The surface that the binder covered brought together strand, helix and loop from near both ends of a small protein, the DUF2007 domain-containing protein of Bacteroidales bacterium CF. The binder was a nanobody, numbered here sequentially along its chain. Every structure and binding effect below was computed, and however plausible, none was measured.

Target: MDKWITILTSAYPQDILIPRSNLEANGIHTFLKDEFYNSVINIYPTSNVKLQVPEEEYQAAAEILTAAGYEILPKK

Starting nanobody: QVQLQQSGGGLVQAGGSLRLSCAASGRISSRFPAGWFRQAPGKEREFVGGITAITSTTTYADSVRGRFTISRDDAKATVYLQMNSLKPEDTAVYYCATLSIAYRNMETAPYNIWGQGTQVTVSS

Co-folded model of the target and the binder:
């Protein structure tokens, strides 16, 4: 099964823009996944915007984001 | 938005202990990355220690290493600073700080959310 792996999250989509741009500039495919709490209802949000990459590109993405200072989520 | 509510400070004798709390509310993960800072009167704010969000890796300034411990309780969205073997030079206002994305180096992380500060006074 192929799949997209979450590598970073934030409650604020603007915090994801820089790391997403960094990945795409390095040829990594990305997808932003919003949970309904974050994107529709801004009351007591407990969900995060998820920056996702293809499973096969996860290791390269992890190296790029770690070098930029982020603490990335482990592969699942 | 996001608020960090601090508590637990006060007056303590040298050699004593205090535990500071930093509770987050609002639009932030209950497992948030945190830094602790302190500022004595007339001095620049300095890093005390931090804890990363994902691995809970802790780091400490040399002046407090071995005496201070950072921990977290994710169910309460709270980070703690346990201060043991307190010295008069630990007297300061202590601040907790966070940011909305996980970072590895908590000393230099770009904190944009700060608690209100808690006075700690250590008497001889």

At the start, the binder's CDR1 and part of CDR3 lay against the target's Ser10, Ala11, Tyr12 and Asp15, while CDR2 and more of CDR3 met the stretch from Thr66 to Leu73. Each variant was made by editing the best binder so far, the reference, and was compared with it.

The first variant combined p.Ile54Met in CDR2 with p.Ile101Leu in CDR3. Ile54 had touched the target's Glu71, Ile72 and Leu73, and Ile101 its Asp15 and Tyr70. The predicted effect on binding was to weaken it. Met54 lost Ile72, while Leu101 added Ser10 and Pro19. Extra contacts evidently did not guarantee a better fit, though neither edit could be blamed alone.

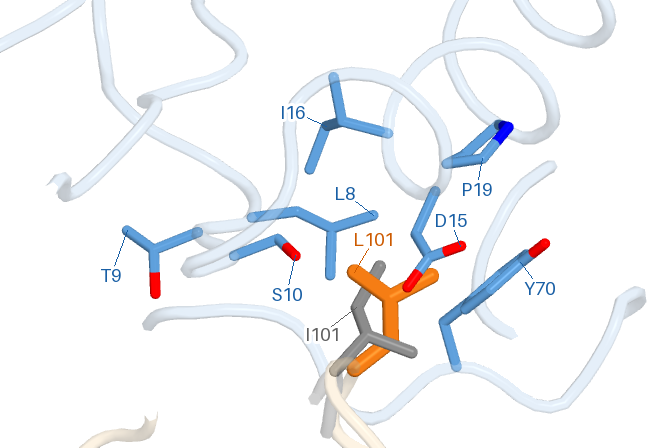
The p.Ile101Leu site near the target's Ser10, Asp15, Pro19 and Tyr70, with the old side chain gray, the new one orange and target residues blue. Each close-up shows one of several predicted models, with close polar atoms joined by dashes; the text goes by what most predictions agree on, which may be fewer bonds.

Next, p.Ile101Arg put a positive charge in place of the isoleucine lying against the target's Asp15 and Tyr70. The model estimated that this greatly diminished binding, and it could not place the binder reliably. Despite the nearby aspartate, a long, charged side chain probably suited this largely hydrophobic spot poorly.

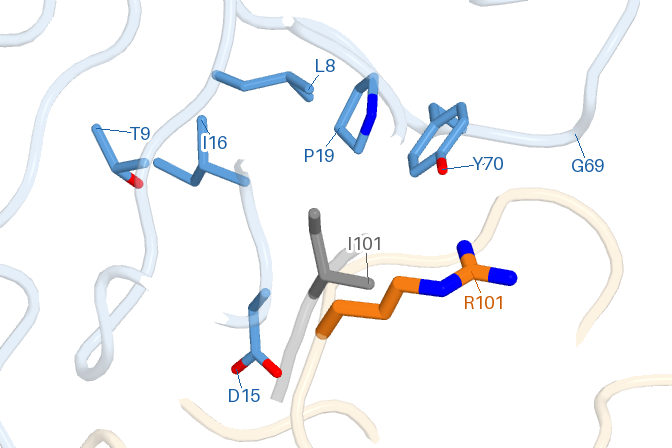
The p.Ile101Arg site with the target's Leu8, Asp15, Ile16, Pro19 and Tyr70.

In CDR1, p.Arg27Glu reversed the charge of a residue that had touched and hydrogen-bonded to the target's Ala11 and Tyr12. Binding was expected to stay about level with the reference. Glu27 only grazed the target's Ala11 and Thr46, suggesting that the arginine's contacts had been worth little.

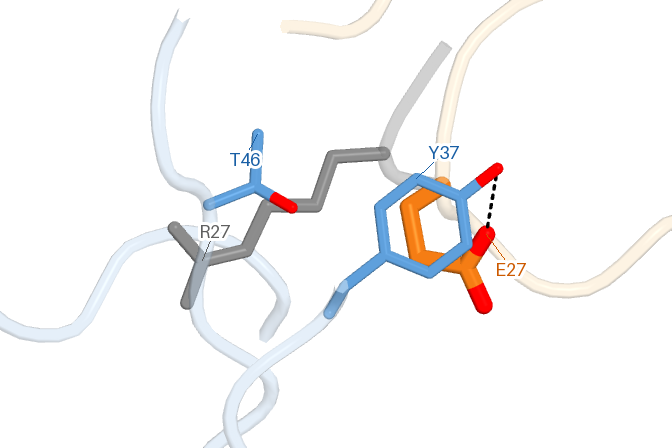
The p.Arg27Glu site with the target's Tyr37 and Thr46, the old binder superposed on the new pose.

With p.Arg27Lys, the same arginine beside the target's Ala11 and Tyr12 gave way to another positive residue. The nanobody ended up with much the same predicted binding. Lys27 reproduced the arginine's contacts, but keeping them seemed to matter no more than losing them had.

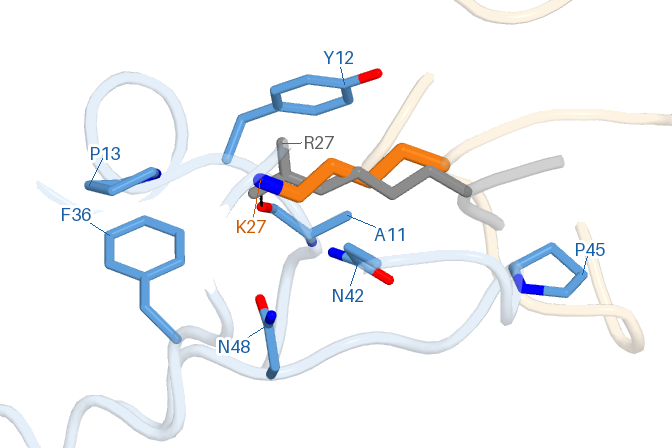
The p.Arg27Lys site with the target's Ala11, Tyr12 and Phe36.

The edit p.Tyr103Leu removed a CDR3 ring that had rested on the target's Gly69 and Tyr70. According to the model, this likely enhanced binding, and the variant became the reference. Leu103 touched only Tyr70. Elsewhere, the binder's Ser100 gained a backbone-to-backbone hydrogen bond with the target's Ala11, Ile28 reached that same alanine, and Arg27 exchanged its hydrogen bonds for contact with the target's Phe36. Losing the ring may have let CDR3 settle more favorably.

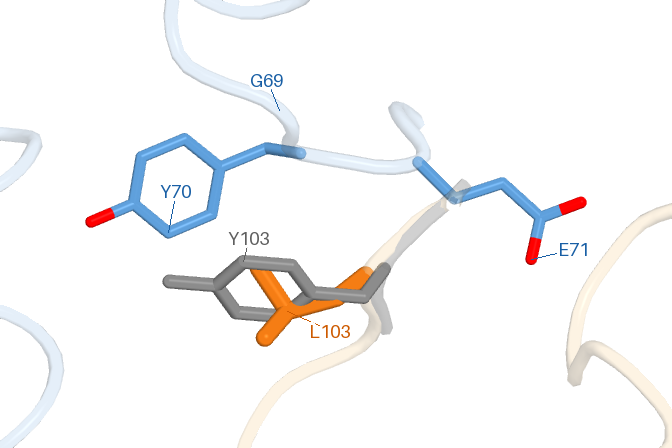
The p.Tyr103Leu site with the target's Gly69, Tyr70 and Glu71.

Then p.Ser100Gln lengthened a well-connected CDR3 residue, which had hydrogen-bonded to the target's Ser10, Ala11 and Asp15 and touched Tyr12. What this did to predicted binding was weaken it sharply. Gln100 kept Ser10 and Tyr12 but lost Ala11 and Asp15. Glutamine was probably too long to bond to the aspartate while the backbone stayed close to the target.

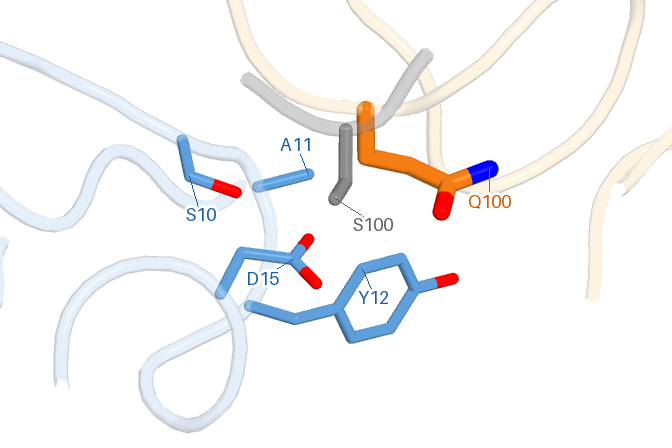
The p.Ser100Gln site with the target's Ser10, Ala11, Tyr12 and Asp15.

Another variant paired p.Thr52Val with p.Ser100Thr. In CDR2, Thr52 had hydrogen-bonded to the target's Glu71, while Ser100 had engaged its Ser10, Ala11, Tyr12 and Asp15. The model estimated a large loss of binding. Val52, lacking a hydroxyl, merely touched Glu71; Thr100 kept the bond to Asp15 but lost the backbone bond to Ala11. Either the missing hydroxyl or the added methyl could have been responsible.

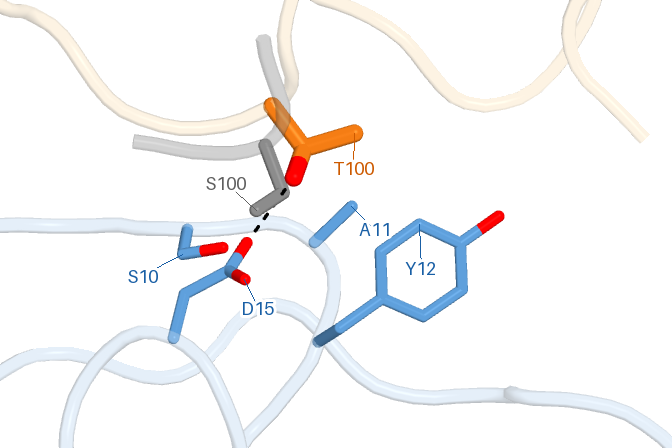
The p.Ser100Thr site with the target's Ser10, Ala11, Tyr12 and Asp15.

The edit p.Arg104Thr shortened a CDR3 residue that had spanned the target's Thr66, Gly69, Tyr70 and Glu71, hydrogen-bonding to the backbone of the first two. Binding was expected to remain roughly that of the reference. Thr104 gave up Thr66 and Tyr70, but kept the backbone pairing with Gly69 and added another hydrogen bond there. The main chain seemed to matter more than the arginine's reach.

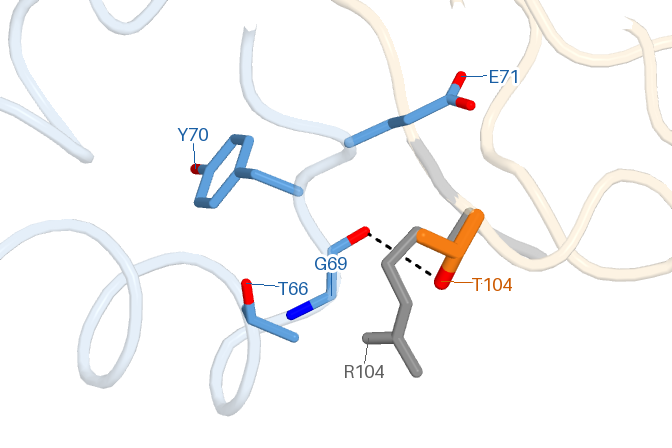
The p.Arg104Thr site with the target's Thr66, Gly69, Tyr70 and Glu71.

Back in CDR2, p.Ile54Val trimmed one carbon from a residue that now touched the target's Glu71 and Leu73, with a backbone hydrogen bond to the glutamate. The nanobody came out a stronger predicted binder, and this edit was carried forward. Val54 kept both interactions with Glu71 and let go of Leu73. The contacts did not explain the gain, though a compact side chain may have fitted more easily.

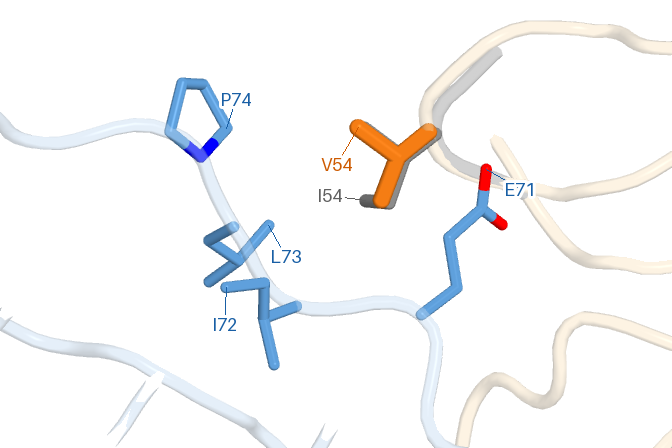
The p.Ile54Val site with the target's Glu71, Ile72 and Leu73.

Two neighbors changed together in p.Leu103Arg and p.Arg104Lys. Leu103 had touched the target's Tyr70, and Arg104 its Thr66 and Gly69 through Glu71. By the model's account the pair likely enhanced binding, and both entered the reference. Arg103 stayed on Tyr70, while Lys104 kept the Gly69 backbone pairing and contact with Thr66 and Glu71. The binder's Ser100 lost its bond to the target's Ser10, but Ile101 picked up Asp15 and Pro19. Better seating of that isoleucine may have helped, though the two edits could not be separated.

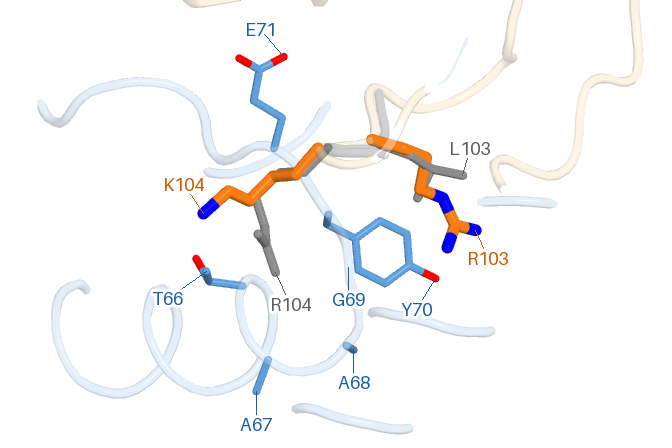
The p.Leu103Arg and p.Arg104Lys sites with the target's Thr66, Gly69, Tyr70 and Glu71.

The next variant carried p.Val54Lys and p.Ser100Val. Val54 had sat against the target's Glu71, and Ser100 had bonded to its Ala11 and Asp15. The predicted effect was to weaken binding severely, and no trustworthy arrangement of the complex emerged. Valine could not supply serine's side-chain hydrogen bond, a plausible cause, but the long lysine may also have contributed.

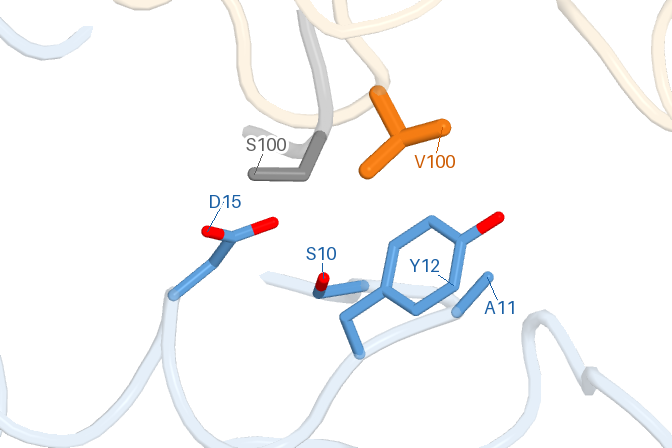
The p.Ser100Val site with the target's Ser10, Ala11, Tyr12 and Asp15.

In CDR3, p.Ile101Leu was then combined with p.Asn112Ser. By now Ile101 nestled among the target's Leu8, Ser10, Asp15, Ile16, Pro19 and Tyr70, and Asn112 hydrogen-bonded to Asp15. The model estimated that the pair diminished binding. Leu101 lost Ile16, and Ser112 made no lasting contact. Both variants containing Leu101 had thus fallen behind, hinting that isoleucine's shape fitted better, but each had a second edit.

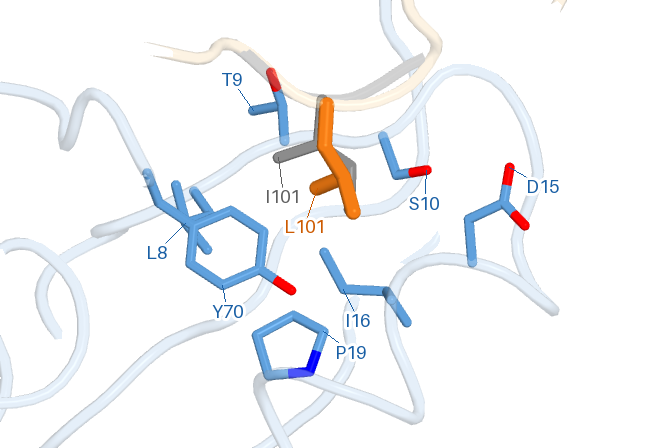
The p.Ile101Leu site with the target's Leu8, Ser10, Asp15, Ile16, Pro19 and Tyr70.

With p.Lys104Val, a small hydrophobic residue replaced the lysine that had touched the target's Thr66 and Glu71 and paired with Gly69. Binding was expected to hold about level with the reference. Val104 lost Thr66 but retained the rest. As with threonine earlier, the backbone bond survived, and neither length nor charge appeared necessary.

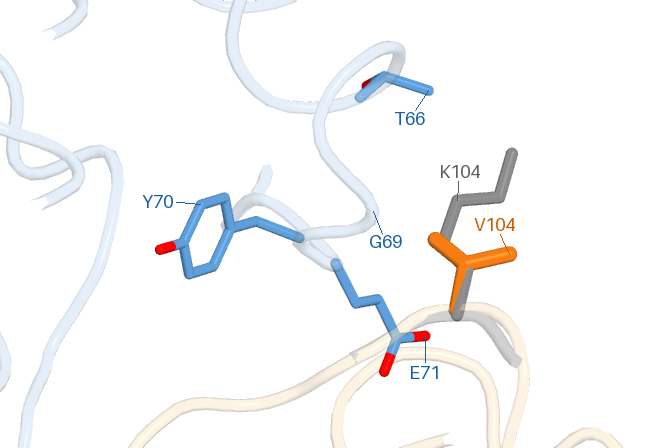
The p.Lys104Val site with the target's Thr66, Gly69, Tyr70 and Glu71.

The edit p.Ala102Lys enlarged a CDR3 residue whose backbone had paired with that of the target's Glu71. The nanobody ended up a far weaker predicted binder. It adopted a different pose, in which Lys102 had no stable contact with the target. The close approach of the two backbones probably left no room for lysine, whatever its attraction to glutamate.

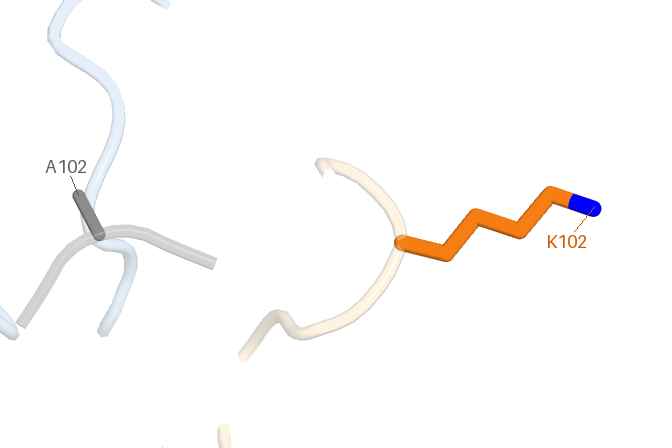
The p.Ala102Lys site, with the old binder superposed on the new pose and no target residue near enough to draw.

Next came p.Ser100Asn with p.Ile101Val. Ser100 had engaged the target's Ala11, Tyr12 and Asp15, and Ile101 had filled the patch around its Leu8, Ile16, Pro19 and Tyr70. The model indicated that these edits likely diminished binding. Asn100 held only Asp15, Val101 reached only Leu8 and Tyr70, and the binder's Asn112 lost its bond to Asp15. Asparagine may have been too large, valine too small, or both.

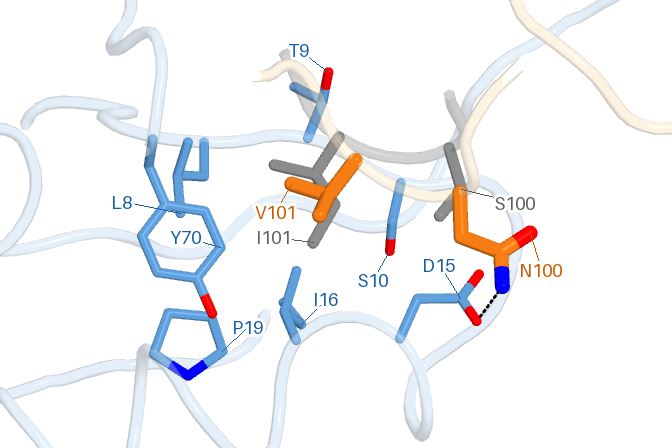
The p.Ser100Asn and p.Ile101Val sites with the target's Leu8, Ser10, Asp15, Ile16, Pro19 and Tyr70.

In CDR1, p.Arg27Tyr replaced an arginine that by this stage only brushed the target's Ala11, Phe36, Ser47 and Asn48. The predicted effect was to leave binding essentially as it was. Tyr27 rested on Ala11, and the binder's Gln1 and Ile28 picked up contacts. This position seemed too peripheral for its chemistry to matter much.

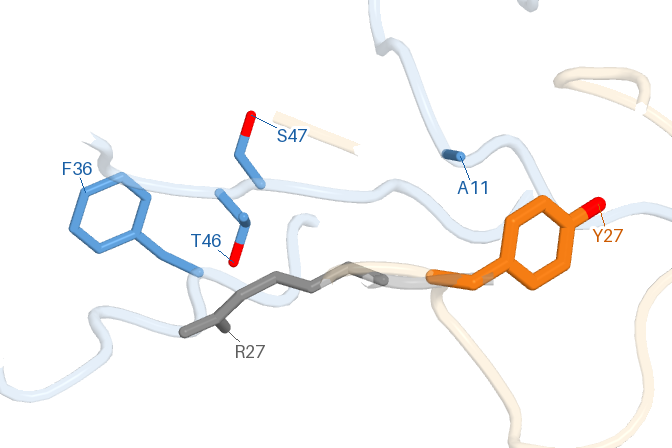
The p.Arg27Tyr site with the target's Ala11, Phe36, Thr46 and Ser47.

The edit p.Arg103Tyr restored the starting residue where arginine had lain against the target's Tyr70. The model estimated that this greatly diminished binding. Tyr103 again touched Gly69 as well as Tyr70, while the binder's Ser100 and Ile28 lost their hold on the target's Ala11. This mirrored the earlier leucine result, suggesting that the ring shifted CDR3 at the expense of contacts elsewhere.

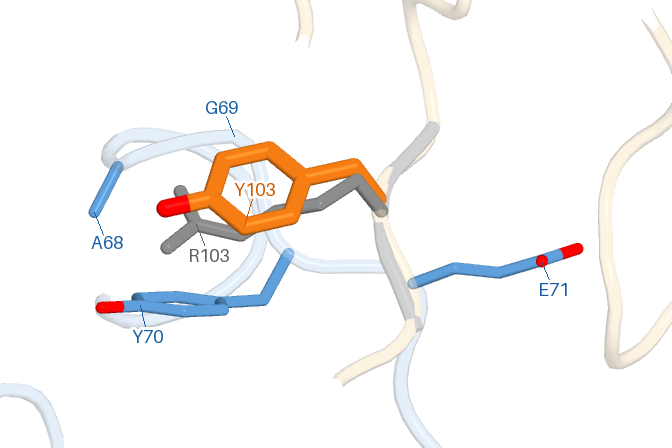
The p.Arg103Tyr site with the target's Gly69, Tyr70 and Glu71.

Farther along CDR3, p.Ile113Lys put a charge where isoleucine had leaned on the target's Tyr12. Binding was expected to decrease relative to the reference. Lys113 made no persistent contact, the binder's Val2 also left Tyr12, and Ser100 lost its backbone bond to the target's Ala11. Renewed contacts from Arg27 did not compensate. Hydrophobic cover on the tyrosine probably helped steady this side of the interface.

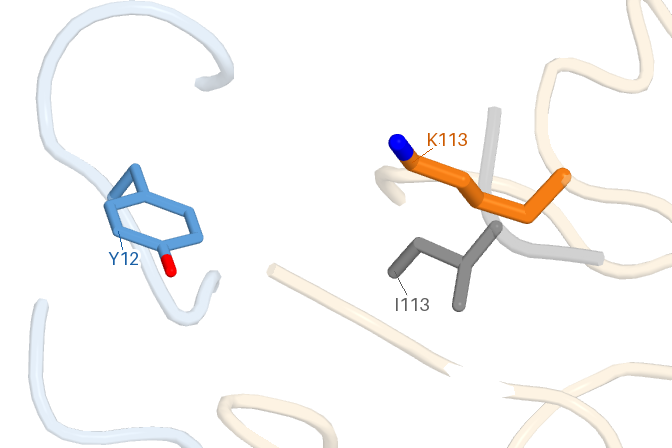
The p.Ile113Lys site with the target's Tyr12.

The best design overall therefore carried p.Ile54Val, p.Tyr103Arg (by way of leucine) and p.Arg104Lys. It was predicted to bind far better than the starting nanobody, with a confidently modelled interface.

Final nanobody: QVQLQQSGGGLVQAGGSLRLSCAASGRISSRFPAGWFRQAPGKEREFVGGITAVTSTTTYADSVRGRFTISRDDAKATVYLQMNSLKPEDTAVYYCATLSIARKNMETAPYNIWGQGTQVTVSS

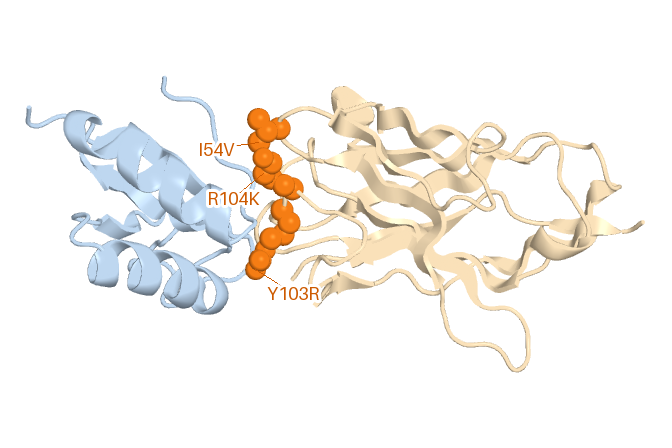
The whole final complex, with the target pale blue, the binder pale orange and the side chains that differ from the start as orange spheres.

Taken together, the predictions favored a binder that brought its backbone close to the target at two places. At the target's Ala11 and Asp15, that meant a small hydroxyl-bearing residue, Ser100; every variant replacing it fared worse, though only glutamine was tested alone. Beside it, the favored arrangement had Ile101 filling the patch formed by the target's Leu8, Ile16, Pro19 and Tyr70, Asn112 bonding to its Asp15, and hydrophobic Ile113 and Val2 covering its Tyr12.

At the target's Gly69 to Glu71, the predictions favored backbone pairing through a small Ala102 and through position 104, where the side chain mattered little. CDR2 held the target's Glu71 with the hydrogen bonds of binder residues 52 to 55, including both threonines, and valine was preferred to isoleucine at 54. Position 103 did better with leucine or arginine against the target's Tyr70, while position 27 accepted everything tried. The things to avoid were tyrosine at 103, extra bulk at 100, and long, positively charged side chains at 101, 102 or 113, even with an acidic target residue nearby.